# A minibinder interface on a DUF1902 domain-containing protein

Target, a DUF1902 domain-containing protein from Gammaproteobacteria: MKKTFNLDHPKIKVPRVVDSVKHEIRKFLKKERKKPLPSDTKYWGFDCRCGQSEEAAAVVELPLLMETIDDLVANNVMTIYVEITAKAVKVEDSPR

Starting minibinder, 64 residues: QFNKEYTKKEFMEALKEIGKGLSKKNKDRFLESGEVFADAQNSPYISEKTFVDFVKLVLDKLNQ

Computed backbone of the complex, before any changes:
């Protein structure tokens, strides 16, 4: 997912738009993790970036993504860029 | 420490216990992050190491 969300909607209040954004993200993650693993892949990993624009976006850990969105909204940011890239993690002798 | 693996249900129950020590706002944010993380797992189980790493990461963020 590489998507810019506009929270400034003329008819929908910001908290409802934010809930919709979070729902779309959760739906995307659930869909991606269900995809079949390639034969040399141990699991799906996710690389996340988030910010007020694609250019300003910073790397964020997946567990912190929703908090990052909330922080942006609390700082009156009305355009949120979310990037989530599924990575096939190849681990022949995983140290994890 | 435990060397167990957690089901997603057990993971969320453990987070609820930890969350009792947080404000209502931070508890809700902590549990939301836990649900998103658990939903993204492609295994029915979450290792103890993964659980500890999640808790540490998210609590450090919430305390800032």
């Amino acid at each position: 997912m590489k998507k810019t969300f506009n929270l400034d909607h003329p008819k929908i209040k910001v908290p409802r738009v934010v809930d919709s954004v979070k729902h779309e993200i959760r739906k995307f993650l659930k869909k991606e993790r269900k995809k079949p693993l390639p034969s040399d892949t141990k699991y799906w990993g996710f690389d996340c970036r988030c910010g007020q624009s694609e250019e300003a976006a910073a790397v964020v850990e997946l567990p912190l993504l929703m908090e990052t969105i909330d922080d942006l909204v609390a700082n009156n940011v009305m355009t949120i860029y979310v990037e989530i890239t599924a990575k096939a993690v190849k681990v022949e002798d995983s140290p994890r | 420490q435990f060397n167990k693996e957690y089901t997603k249900k057990e993971f969320m129950e453990a987070l609820k216990e930890i969350g009792k020590g947080l404000s209502k706002k931070n508890k809700d944010r902590f549990l939301e992050s836990g649900e998103v993380f658990a939903d993204a797992q492609n295994s029915p189980y979450i290792s103890e190491k993964t659980f500890v790493d999640f808790v540490k990461l998210v609590l450090d963020k919430l305390n800032q």

The site has a nonpolar middle, including target F46, P63, L64 and M66, between a basic edge (K22, R26, K30, R33) and an acidic edge (E67, D70, D71). Binder helix 2 lies across it, the following loop reaches target Y43, and helix 3 covers target P63 and L64. All structures and binding outcomes here are computed predictions, not measurements. Each variant is built on the running best, initially the starting design.

## Helix 2, helix 3 and the loop between them

The E32R and F54Y mutant is predicted to bind the target far less avidly than the running best. Binder E32 originally forms a salt bridge with target K22 and rests against M66, while binder F54 touches target P63. The variant cannot be placed reliably. Arginine may be repelled by K22, or the tyrosine hydroxyl may sit poorly in nonpolar surroundings. Neither substitution is kept.

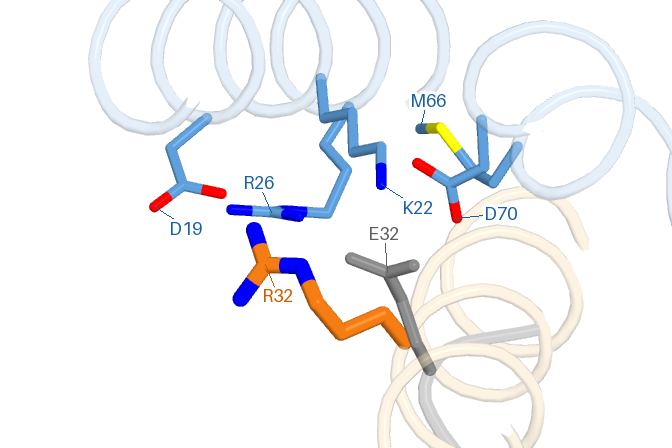
Binder E32R near target K22, M66 and D70, with the old side chain in gray, the new one in orange and target residues in blue. Each close-up shows one of several predicted models, with close polar atoms joined by dashes; the text counts only contacts that most of the models share.

For F54W with K61Y, the predicted binding outlook is strongly negative. Binder F54 starts against target P63, and binder K61 lies along target L64 and pairs with D71. No dependable arrangement emerges for the variant. Tyrosine cannot supply lysine's charge, and tryptophan may be too large beside the proline. The starting design stays.

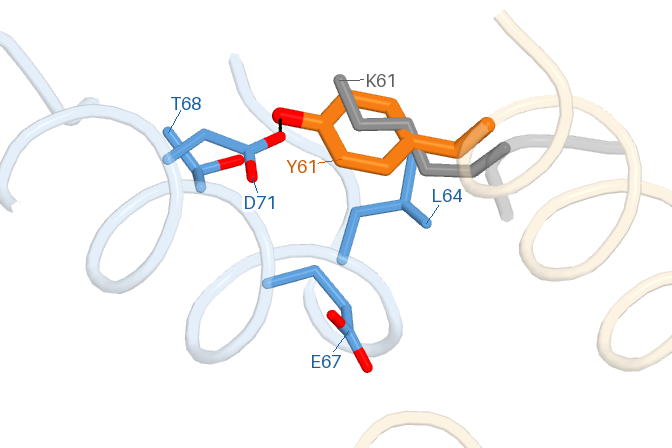
Binder K61Y beside target L64, E67, T68 and D71.

V36L and N42S send predicted binding sharply upward. Binder V36 touches target R26 and M66, whereas leucine reaches target L29 and L62 as well as M66. Binder S42 keeps the contact with target Y43 and adds a hydrogen bond to the W44 backbone. Binder A40 also meets target L29, although binder D39 loses its salt bridge to target K30. Fuller hydrophobic burial and a better anchored loop could both contribute. The pair enters the running best.

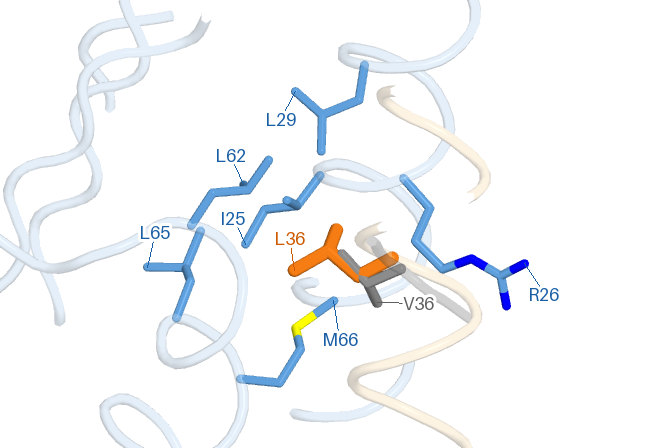
Binder V36L among target R26, L29, L62 and M66.

The E32Y and K61N mutant is expected to bind much more weakly than the running best, and is dropped. Both substitutions remove a paired charge: binder E32 bridges to target K22, and binder K61 bridges to target D71 while lying over L64 and E67. The variant's placement is uncertain, so the loss of those attractions is only a plausible cause.

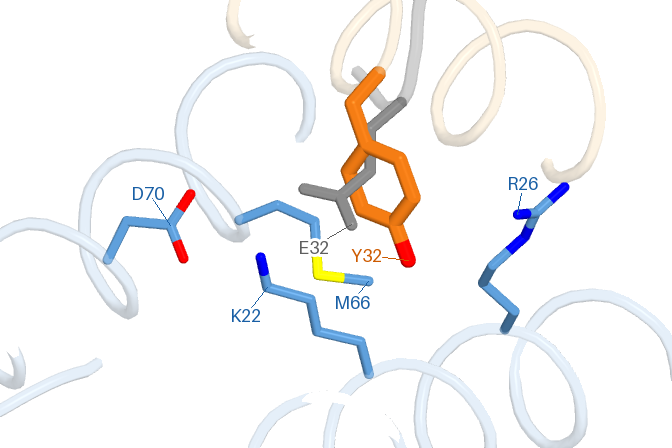
Binder E32Y with target K22, R26, M66 and D70.

The modelled binding outlook for S33A with K61R is positive. Binder position 33 gives up a hydrogen bond to the target P63 backbone, and alanine only grazes that residue. Binder R61 preserves lysine's contacts with target L64, E67 and D71 and adds a salt bridge to E67. Its broad guanidinium group may suit this acidic patch, though alanine's preference for helices could also help. Both substitutions are carried forward.

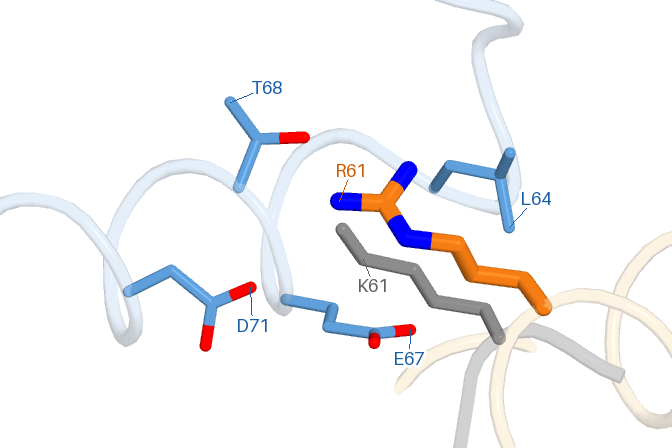
Binder K61R alongside target L64, E67, T68 and D71.

## The margins of the site

With D39Y and S42M, the predicted direction of binding is steeply downward. Binder Y39 lies against target R26 and K30 but lacks aspartate's salt bridge to R26, and binder E35 loses its own bridge to that arginine. Binder M42 spreads over target R33, L37, Y43 and W44 without serine's hydrogen bond to the W44 backbone. The added surface apparently cannot replace these polar interactions, and the pair is discarded.

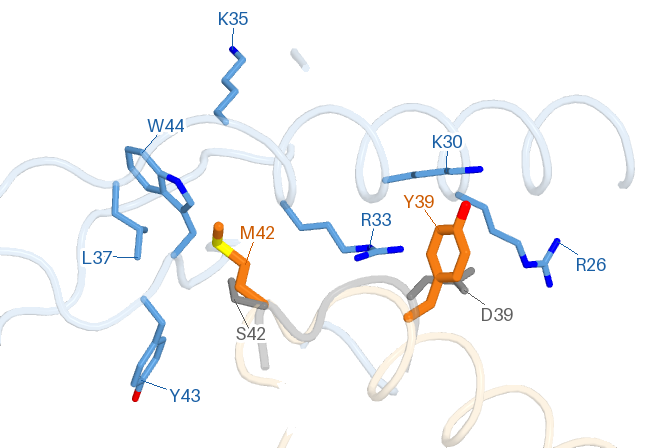
Binder S42M and D39Y with target R26, K30, R33, L37, Y43 and W44.

The R29S and L62Y mutant should, by prediction, bind far less avidly than the running best. Binder R29 forms salt bridges with target E67 and D71, while serine makes no lasting contact. Binder position 62 only brushes target E67 as either leucine or tyrosine. Losing a long cation at the acidic edge is the more visible explanation, but it is not isolated. Neither change is retained.

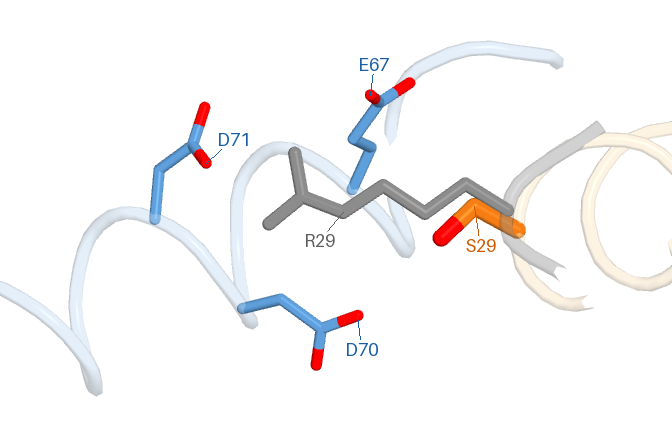
Binder R29S opposite target E67, D70 and D71.

For G21K with A38V, the computed binding outlook is positive. Binder position 21, in helix 1, has no persistent target contact before or after. Binder position 38 gains a backbone hydrogen bond to target R33. Nearby, binder D39 settles against target R26 and binder S42 against target R33 and W44, while salt bridges from binder R29 to target D71 and binder R61 to target E67 lapse. The benefit may be indirect, through the seating of helix 2, and the contacts reveal no role for the lysine. Both substitutions join the running best.

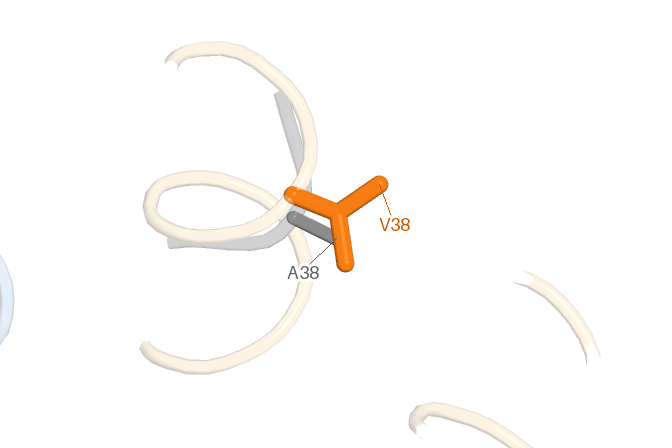
Binder A38V, with no target residue close enough to be drawn.

R29Y and Q41Y move predicted binding sharply downward. Binder Y29 still touches target E67 and gains a hydrogen bond to D70, but gives up arginine's salt bridge to E67. Binder position 41 skims target R33 either way, and binder F37 loses target P63. As with serine, the missing charge at position 29 may matter, even though binder R61 regains its bridge to E67. The running best is unchanged.

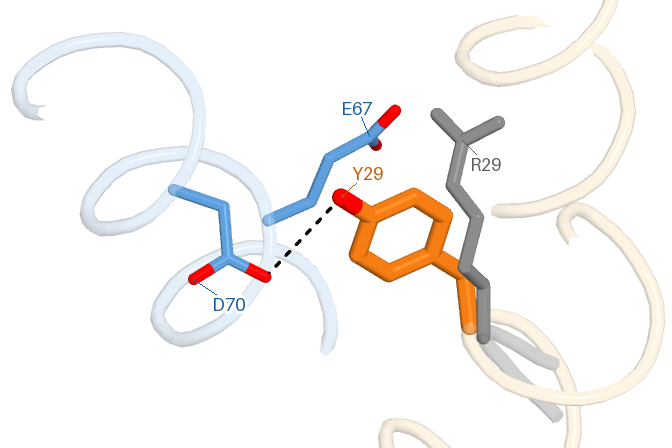
Binder R29Y next to target E67 and D70.

## Around target P63 and M66

The E32D and L57F mutant is predicted to bind much less tightly than the running best. Binder E32 reaches target K22 and M66, and binder L57 covers target E61, P63 and L64. The variant yields no trustworthy complex. Aspartate keeps the charge but may fall short of its partners, while a rigid phenyl ring may fit less well than leucine. Both are set aside.

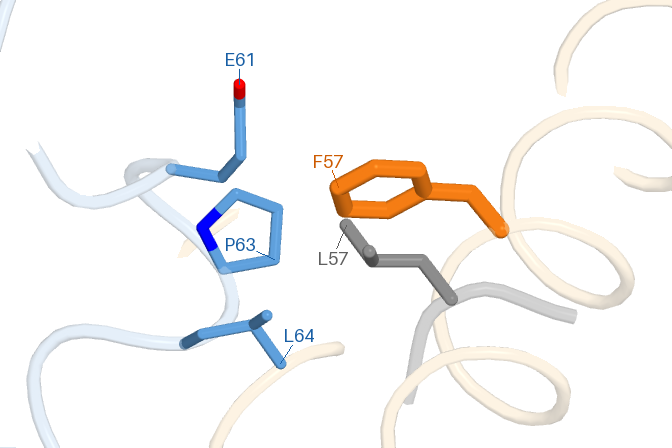
Binder L57F by target E61, P63 and L64.

The predicted binding outlook for A33V with E35M is strongly negative. Binder A33 sits at the fringe of target P63, and binder E35 pairs with target R26. Their replacements cannot be located on the target with confidence. Branched valine could crowd the proline or strain the helix, and methionine offers the arginine no countercharge. Neither goes forward.

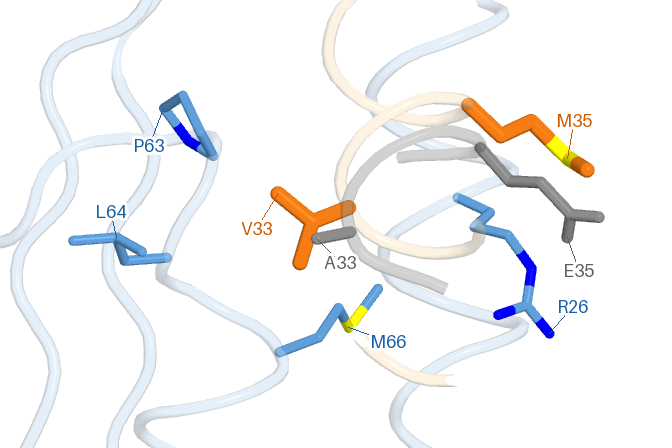
Binder A33V and E35M with target R26, P63, L64 and M66.

For A33H and L57V, expected binding heads steeply downward. Histidine puts a ring where binder A33 lightly meets target P63, and valine shortens the binder side chain spanning target E61, P63 and L64. Crowding at one position and a gap at the other are both possible, but no reliable placement is available to check them. The running best stands.

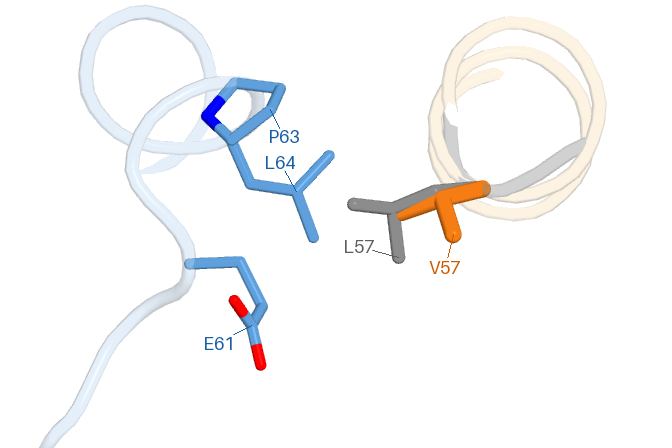
Binder L57V, laid onto the earlier design's pose, with target E61, P63 and L64.

The Q41Y and V58E mutant is modelled as binding far less avidly than the running best, and is not kept. Binder Q41 has only glancing contact with target R33, as does binder V58 with target P63 and L64. These light contacts explain little, and the variant's position is unresolved. Glutamate may pay a desolvation cost beside the nonpolar patch or disturb the binder's own fold.

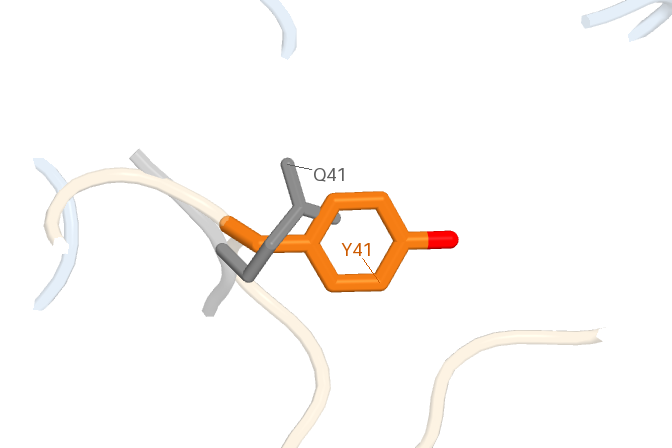
Binder Q41Y, laid onto the earlier design's pose, with no target residue near enough to be drawn.

## Along the target helix from K22 to R33

For A33G with E35K, the computed binding outlook is very poor. Binder G33, like alanine, just grazes target P63. Binder K35 lies against target R26, putting a like charge where glutamate makes a salt bridge, and binder S42 shifts from target R33 and W44 toward Y43. Repulsion is a reasonable suspect, as is a helix loosened by glycine. The pair is dropped.

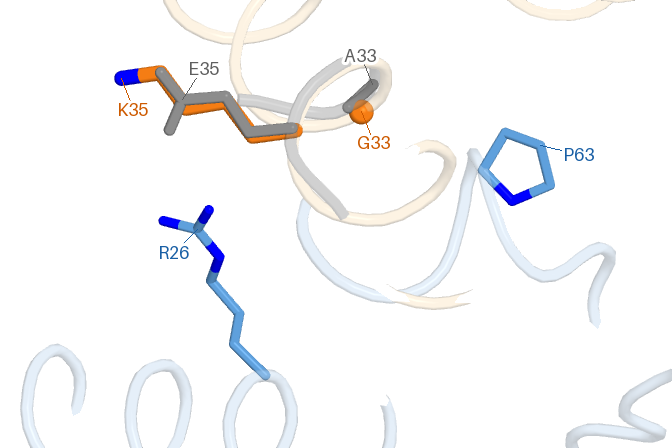
Binder E35K and A33G with target R26 and P63.

E35Q and D39S take predicted binding far downward. Both binder acids pair with target R26 in the running best. Afterward, Q35 has no stable contact and S39 keeps only the backbone hydrogen bond to target R33, while binder V38 loses its bond to that residue. Neutral polar groups appear to be inadequate partners for R26, so the acids remain.

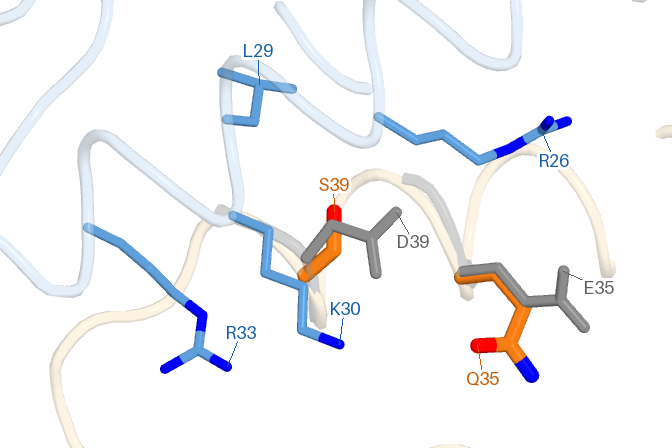
Binder D39S and E35Q near target R26, L29, K30 and R33.

The E32I and D39H mutant is predicted to bind less avidly than the running best, a plain but smaller setback. Binder I32 keeps target M66 and loses K22. Binder H39 still touches target R26 and K30 and bonds to R33, but exchanges the R26 salt bridge for a hydrogen bond to that residue's backbone. These contacts may partly cushion the loss of charge pairing. Neither substitution is adopted.

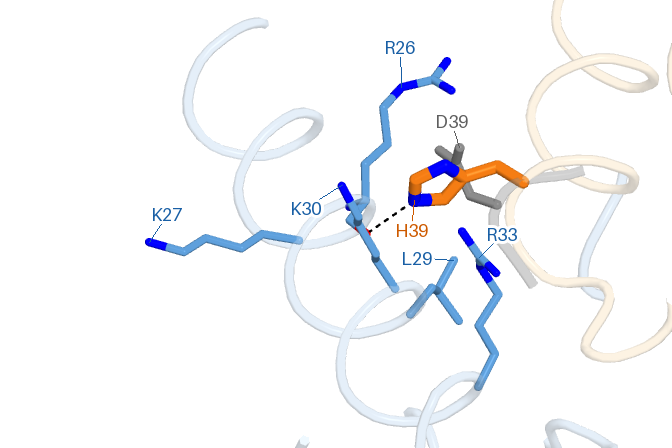
Binder D39H among target R26, K27, L29, K30 and R33.

The expected binding outlook for A40L with R61S is strongly negative. Binder A40 fits against target L29 and F46, whereas leucine touches target L29, R33 and L62 and loses F46. Binder S61 keeps target L64 and hydrogen-bonds to E67, but the salt bridge to D71 is gone. Binder R29 also switches from target E67 to D71. Excess bulk at position 40, lost charge at 61, or both may be responsible, and the variant is discarded.

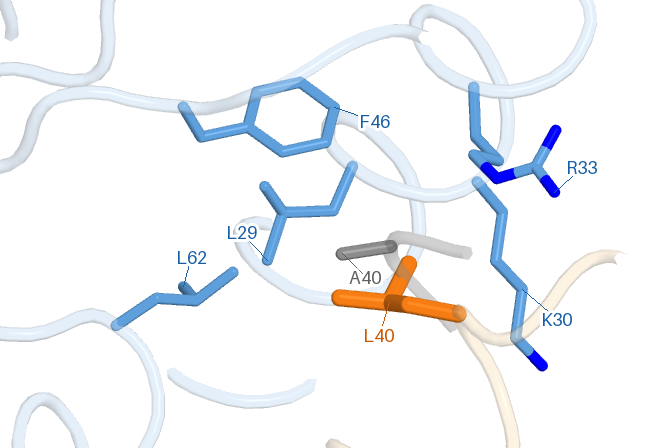
Binder A40L surrounded by target L29, K30, R33, F46 and L62.

## The whole interface

The overall best design carries G21K, S33A, V36L, A38V, N42S and K61R. It is predicted to bind far better than the start, and its interface is modelled with confidence.

Final sequence: QFNKEYTKKEFMEALKEIGKKLSKKNKDRFLEAGELFVDAQSSPYISEKTFVDFVKLVLDRLNQ

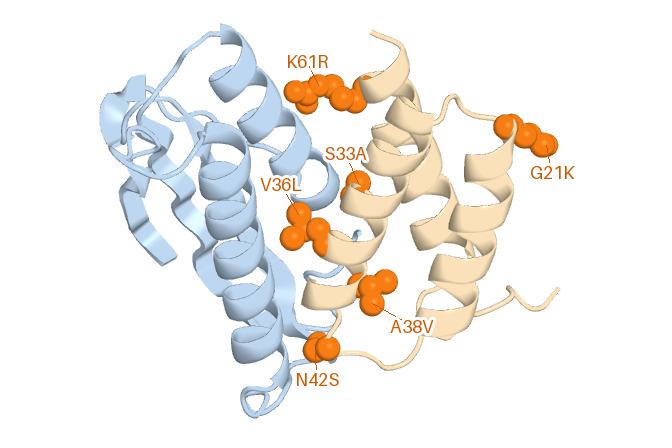
The final complex, with the target in pale blue, the binder in pale orange and side chains that differ from the start as orange spheres.

Because the substitutions come in pairs, preferences at single positions are inferences. The predictions favor a closely fitted nonpolar middle: leucine at binder position 36 against target L29, L62 and M66, alanine at 40 against target L29 and F46, and binder F37, F54 and L57 around target P63. They also favor alanine at binder position 33, serine at 42 to bond with the target W44 backbone, and valine at 38 together with lysine at 21.

At the edges, the predictions favor complementary charges with enough reach. Binder E32 meets target K22, binder E35 and D39 meet target R26, and arginines at binder positions 29 and 61 engage target E67 and D71. They disfavor neutralizing or reversing those charges, adding bulk at binder positions 33, 40, 42 or 54, resizing binder L57, and putting an acid at position 58 beside the nonpolar patch.